The target is L-fuconolactonase from Actinomycetes.

Target sequence: MIVDAHHHLWDRARQDHGWLATPGLEAIDRDFTVADLAAAVTSATTAAPGAADAVGTTVAVQALNSSAETHDLLAAAGSAGAVVGWVDLISARCGTRMDELAAAPGGGSLRGLRHLVQDEPDPRWLVRPSVLRGLASAAERRLAFDLLVRGPQRAAALDAVRQLPGTSFVIDHAGKPNIGAGEWEPWAAWITAMAALPNVVCKLSGLVTECPPQPWSRSLLAPYAQHVLDAFGADRVMFGSDWPVCLLQATYAQVLGLTVDLLDGASPAEREAVLGGTARRVYRLGT

Starting minibinder sequence: MDEDELDEEDWEEFEEAIEKYLDARRKGKFEKEIRNLIAKFINRLEATGNEEALYEFYSRLFI

All structures and binding changes described here are computational predictions, not experimental observations.

The first mutant, Y58I, replaces a tyrosine in the binder's third helix that lies against target P23 and hydrogen-bonds to its backbone. The calculation strongly disfavors it. Isoleucine only grazes target P23 and L25, while binder S59 loses its hydrogen bonds to target R150 and E210. A shorter, branched side chain with no hydrogen-bond donor probably cannot hold this target loop as tyrosine does.

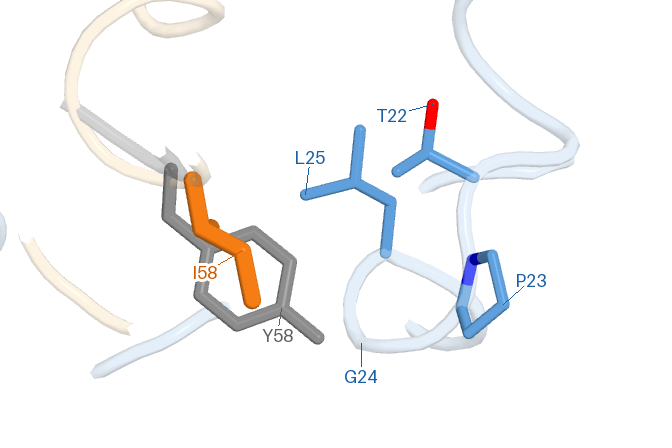
Y58I near target T22, P23, G24 and L25, with the old side chain in gray, the new one in orange and target residues in blue. In every panel, a dashed line is a polar contact in that particular model; the description keeps to bonds found in a majority of the models.

Y58S exchanges the same tyrosine, with its contact to target P23, for serine. This mutant is expected to reduce affinity greatly. Serine makes no lasting contact with the target, and binder S59 loses its bond to target E210. A hydroxyl apparently helps little without the ring that carries it to the loop.

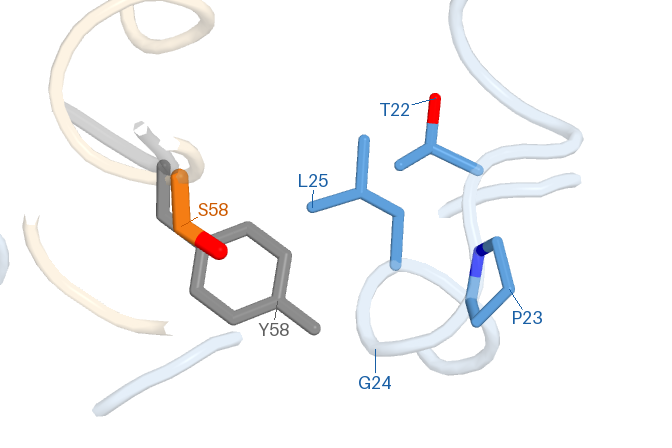
Y58S near target T22, P23, G24 and L25.

F30D alters a binder loop residue whose ring rests against target G18 and W19 and whose backbone hydrogen-bonds to target D16. The mutant outperforms the parent in silico and takes its place. The aspartate itself hardly explains this: it still touches G18, but loses the other contacts and sits near the like-charged D16. The benefit may be indirect, since binder R35 now engages target G18 and T22, and binder E52 reaches target A181.

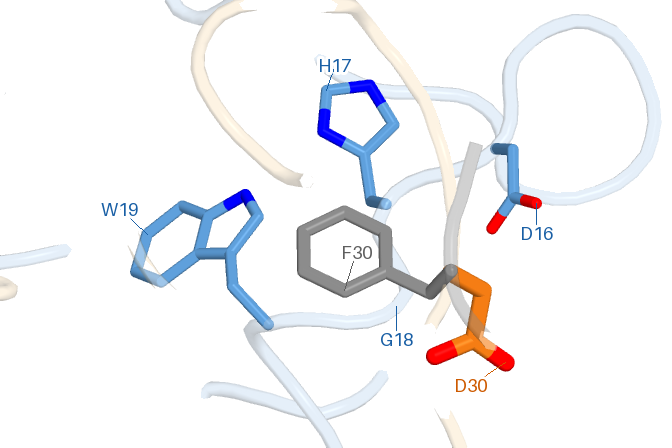
F30D near target D16, H17, G18 and W19.

In the third helix, binder L61 touches target T22, and the next mutant is L61F. It is far inferior by the score. Phenylalanine touches both T22 and target L25, but the contacts just gained by binder R35 and E52 disappear. The larger ring may shift the binder enough to cost more than it adds.

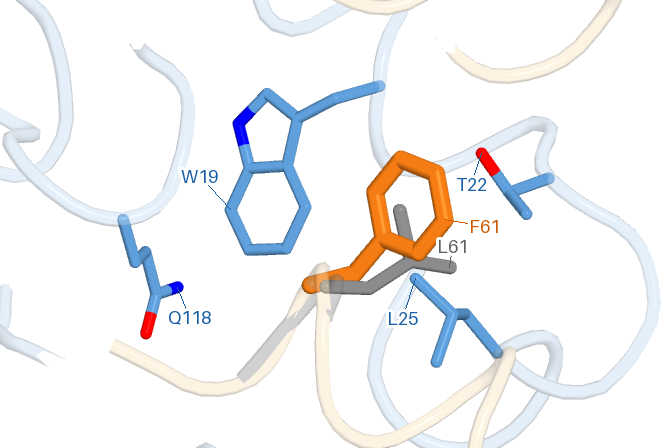
L61F near target W19, T22, L25 and Q118.

K27R changes a lysine in the binder's first helix that has no persistent contact with the target. Predicted affinity is essentially unchanged, and the parent stays. Arginine does not engage the target either, so exchanging one positive side chain for another probably matters little here.

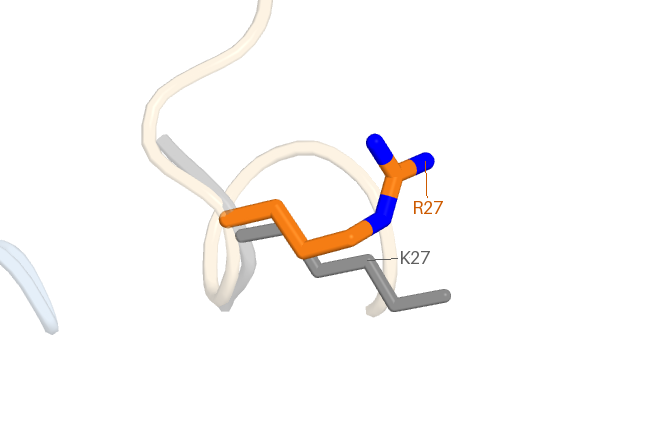
K27R, with no target residue close enough to be drawn.

R35H lies in the binder's second helix, where the arginine hydrogen-bonds to the backbone of target G18 and leans against target A21 and T22. The substitution is disfavored by the calculation. Histidine keeps only the A21 contact, and binder D30 and Y58 slip away from target G18 and G24, respectively. Shorter and mostly uncharged, histidine likely cannot reach the backbone carbonyl that arginine uses.

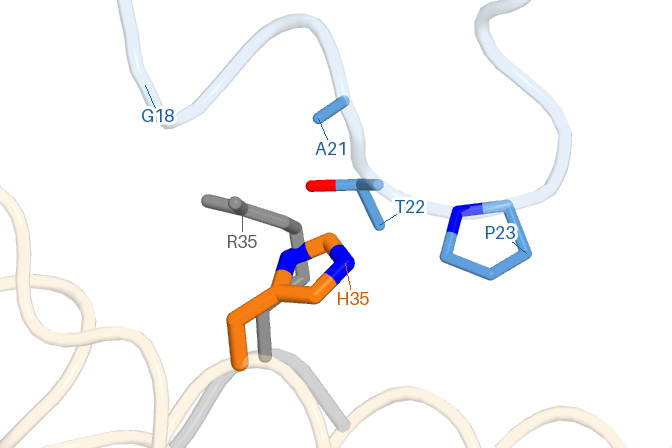
R35H near target G18, A21, T22 and P23.

One helical turn along, A39S replaces an alanine that touches target P23. Mutant and parent perform about equally in silico, so the substitution is not kept. Serine preserves the contact, and its hydroxyl finds no hydrogen-bond partner on the target. Either small side chain seems to fit.

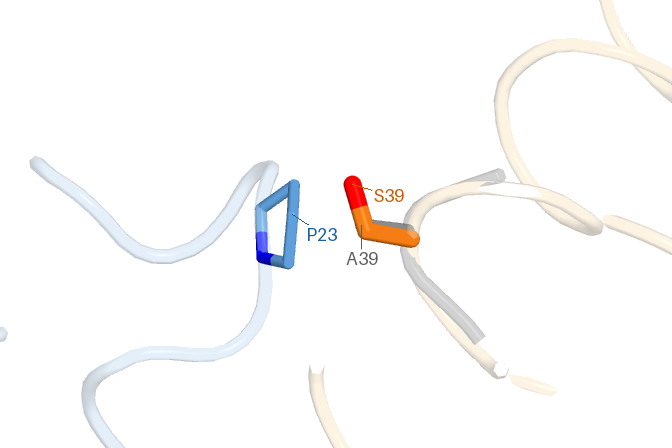
A39S beside target P23.

R26S changes an arginine in the binder's first helix that contacts target D119 and E120, hydrogen-bonding to the backbone of the former and forming a salt bridge with the latter. The mutant is expected to enhance affinity and becomes the parent, now carrying F30D and R26S. Serine settles against target N65, with a hydrogen bond between the two backbones. Binder Y58 also regains contact with target P23, lost with F30D, and binder L61 reaches target L25. A small side chain may permit a closer fit that outweighs the salt bridge.

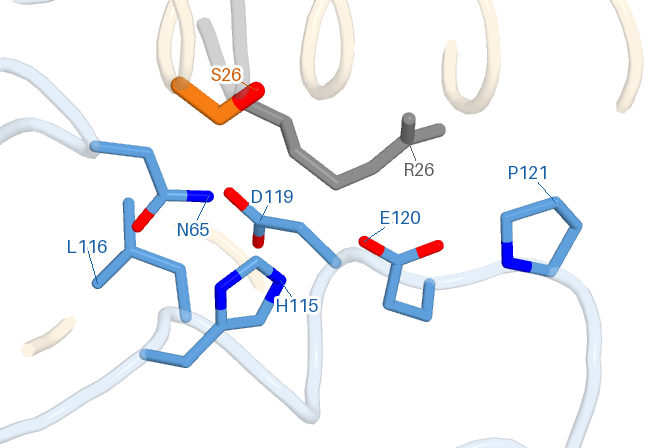
R26S near target N65, L116, D119 and E120.

Y58R returns to the binder's tyrosine, which now lies against target P23 and G24 and hydrogen-bonds to the P23 backbone. This mutant underperforms the parent in silico. Arginine keeps the hydrogen bond but not the close packing, and binder S26 separates from target N65. Taken with the larger predicted losses for isoleucine and serine, this suggests that both the hydrogen bond and the ring's surface contribute.

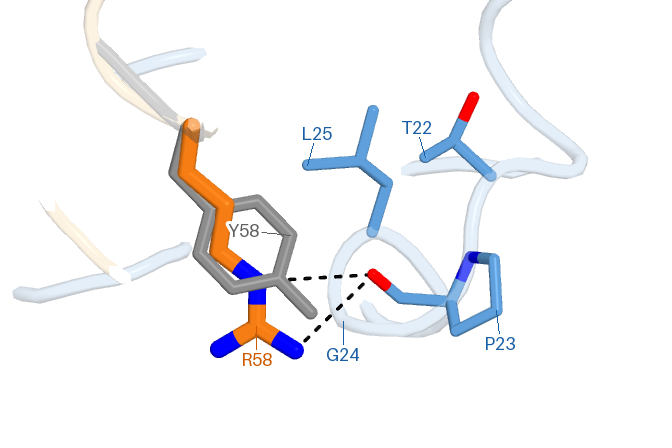
Y58R near target T22, P23, G24 and L25.

E51M substitutes methionine for a glutamate in the binder's third helix that touches target P213. The calculation has no clear preference, and the parent is retained. Methionine makes the same contact, which suggests that the proline meets the side chain's nonpolar part and that charge is unimportant.

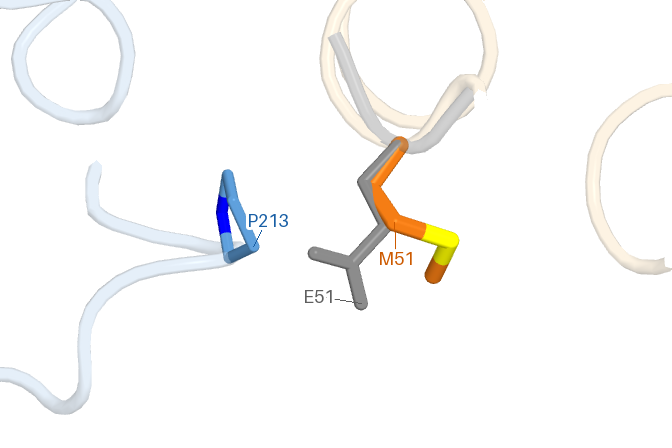
E51M beside target P213.

Y55F removes the hydroxyl from a binder tyrosine that rests against target P212 and P213. The two designs are about level by the score, leaving the parent in place. Phenylalanine keeps both contacts. Aromatic rings stack well against prolines, and the hydroxyl, unlike that of binder Y58, appears dispensable.

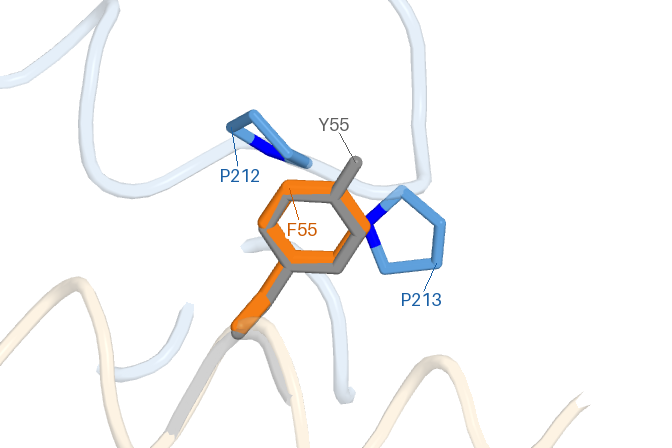
Y55F beside target P212 and P213.

R35H is now made in the parent carrying S26, where the binder's arginine still bonds to the backbone of target G18 and touches target A21 and T22. The substitution is expected to reduce affinity. Histidine again retains only A21, while binder Y58 loses target G24 and binder L61 loses target L25. The same result in both backgrounds supports a role for arginine's reach in securing this stretch of the target.

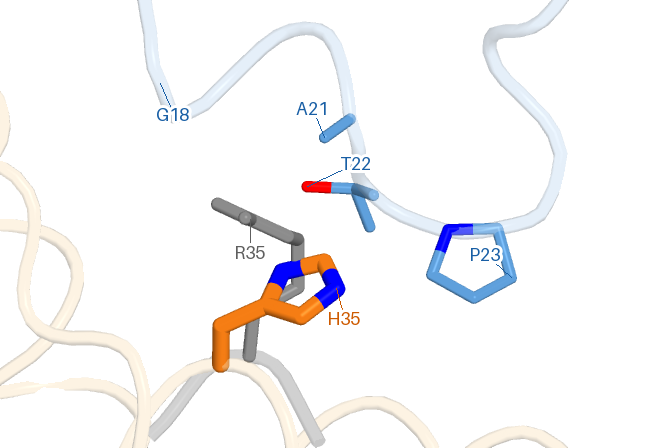
R35H in the S26 background, near target G18, A21, T22 and P23.

L54F enlarges a leucine in the binder's third helix that makes no sustained contact with the target. The mutant underperforms by a wide margin in silico. Phenylalanine does not touch the target either, so direct contacts cannot explain the result. However, binder Y21 loses its hydrogen bond to target T22, and binder S26 no longer fits closely against target N65. The ring may disturb the packing of the binder's own helices.

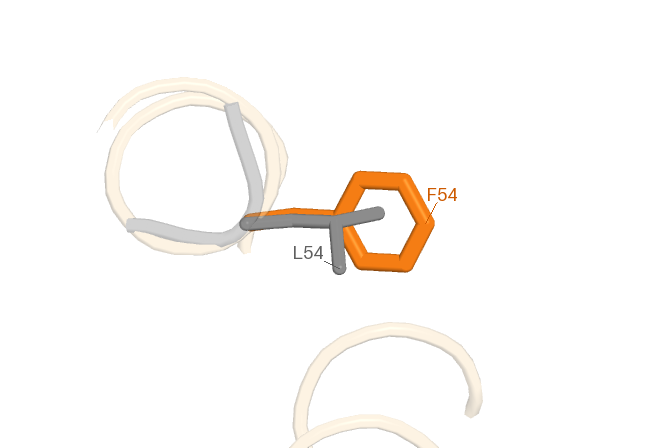
L54F, with no target residue close enough to be drawn.

S26Y replaces the binder's serine, which sits against target N65 and pairs with it backbone to backbone. It is heavily disfavored by the calculation, and the parent stays. Tyrosine touches target L64 and N65, but the backbone bond is gone, binder D30 leaves target G18, and binder R35 releases G18 and T22. Like the original arginine, this bulky side chain probably prevents the close approach that serine allows.

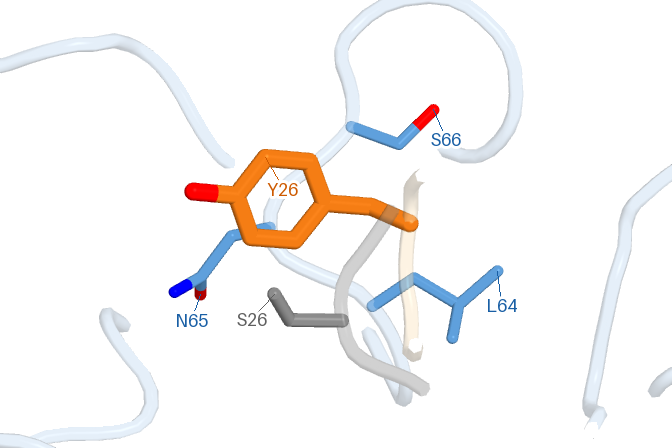
S26Y near target L64, N65 and S66, with the old binder laid onto the new pose.

The best design overall carries F30D and R26S and is expected to bind more tightly than the starting design, with a confidently modelled interface.

Final sequence: MDEDELDEEDWEEFEEAIEKYLDARSKGKDEKEIRNLIAKFINRLEATGNEEALYEFYSRLFI

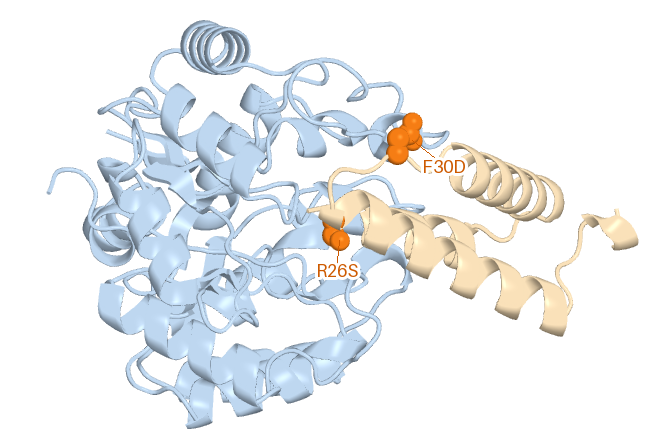
The final complex, with the target in pale blue, the binder in pale orange and the side chains that differ from the start as orange spheres.

The predictions favor a binder that holds the target's G18 to L25 stretch with tyrosine at binder position 58, arginine at 35 and leucine rather than phenylalanine at 61. They prefer a small serine at 26, against target N65, and aspartate over phenylalanine at 30, possibly for indirect reasons. Binder position 39 accepts alanine or serine, 51 glutamate or methionine, 55 tyrosine or phenylalanine, and 27 lysine or arginine.

Other modelled contacts are untested by substitution. Binder R25 and E56 form salt bridges with target D119 and R150, respectively, and binder S59 hydrogen-bonds to target R150 and E210. The binder's terminal F62 and I63 lie against target residues including V245, L248, W19 and L148, with the I63 backbone bonded to target H6, R114 and H173.

The calculations argue against giving up the reach and hydrogen bonding of binder positions 35 and 58, and against adding aromatic bulk at 26, 54 or 61, where the larger side chain comes with lost contacts elsewhere in the interface.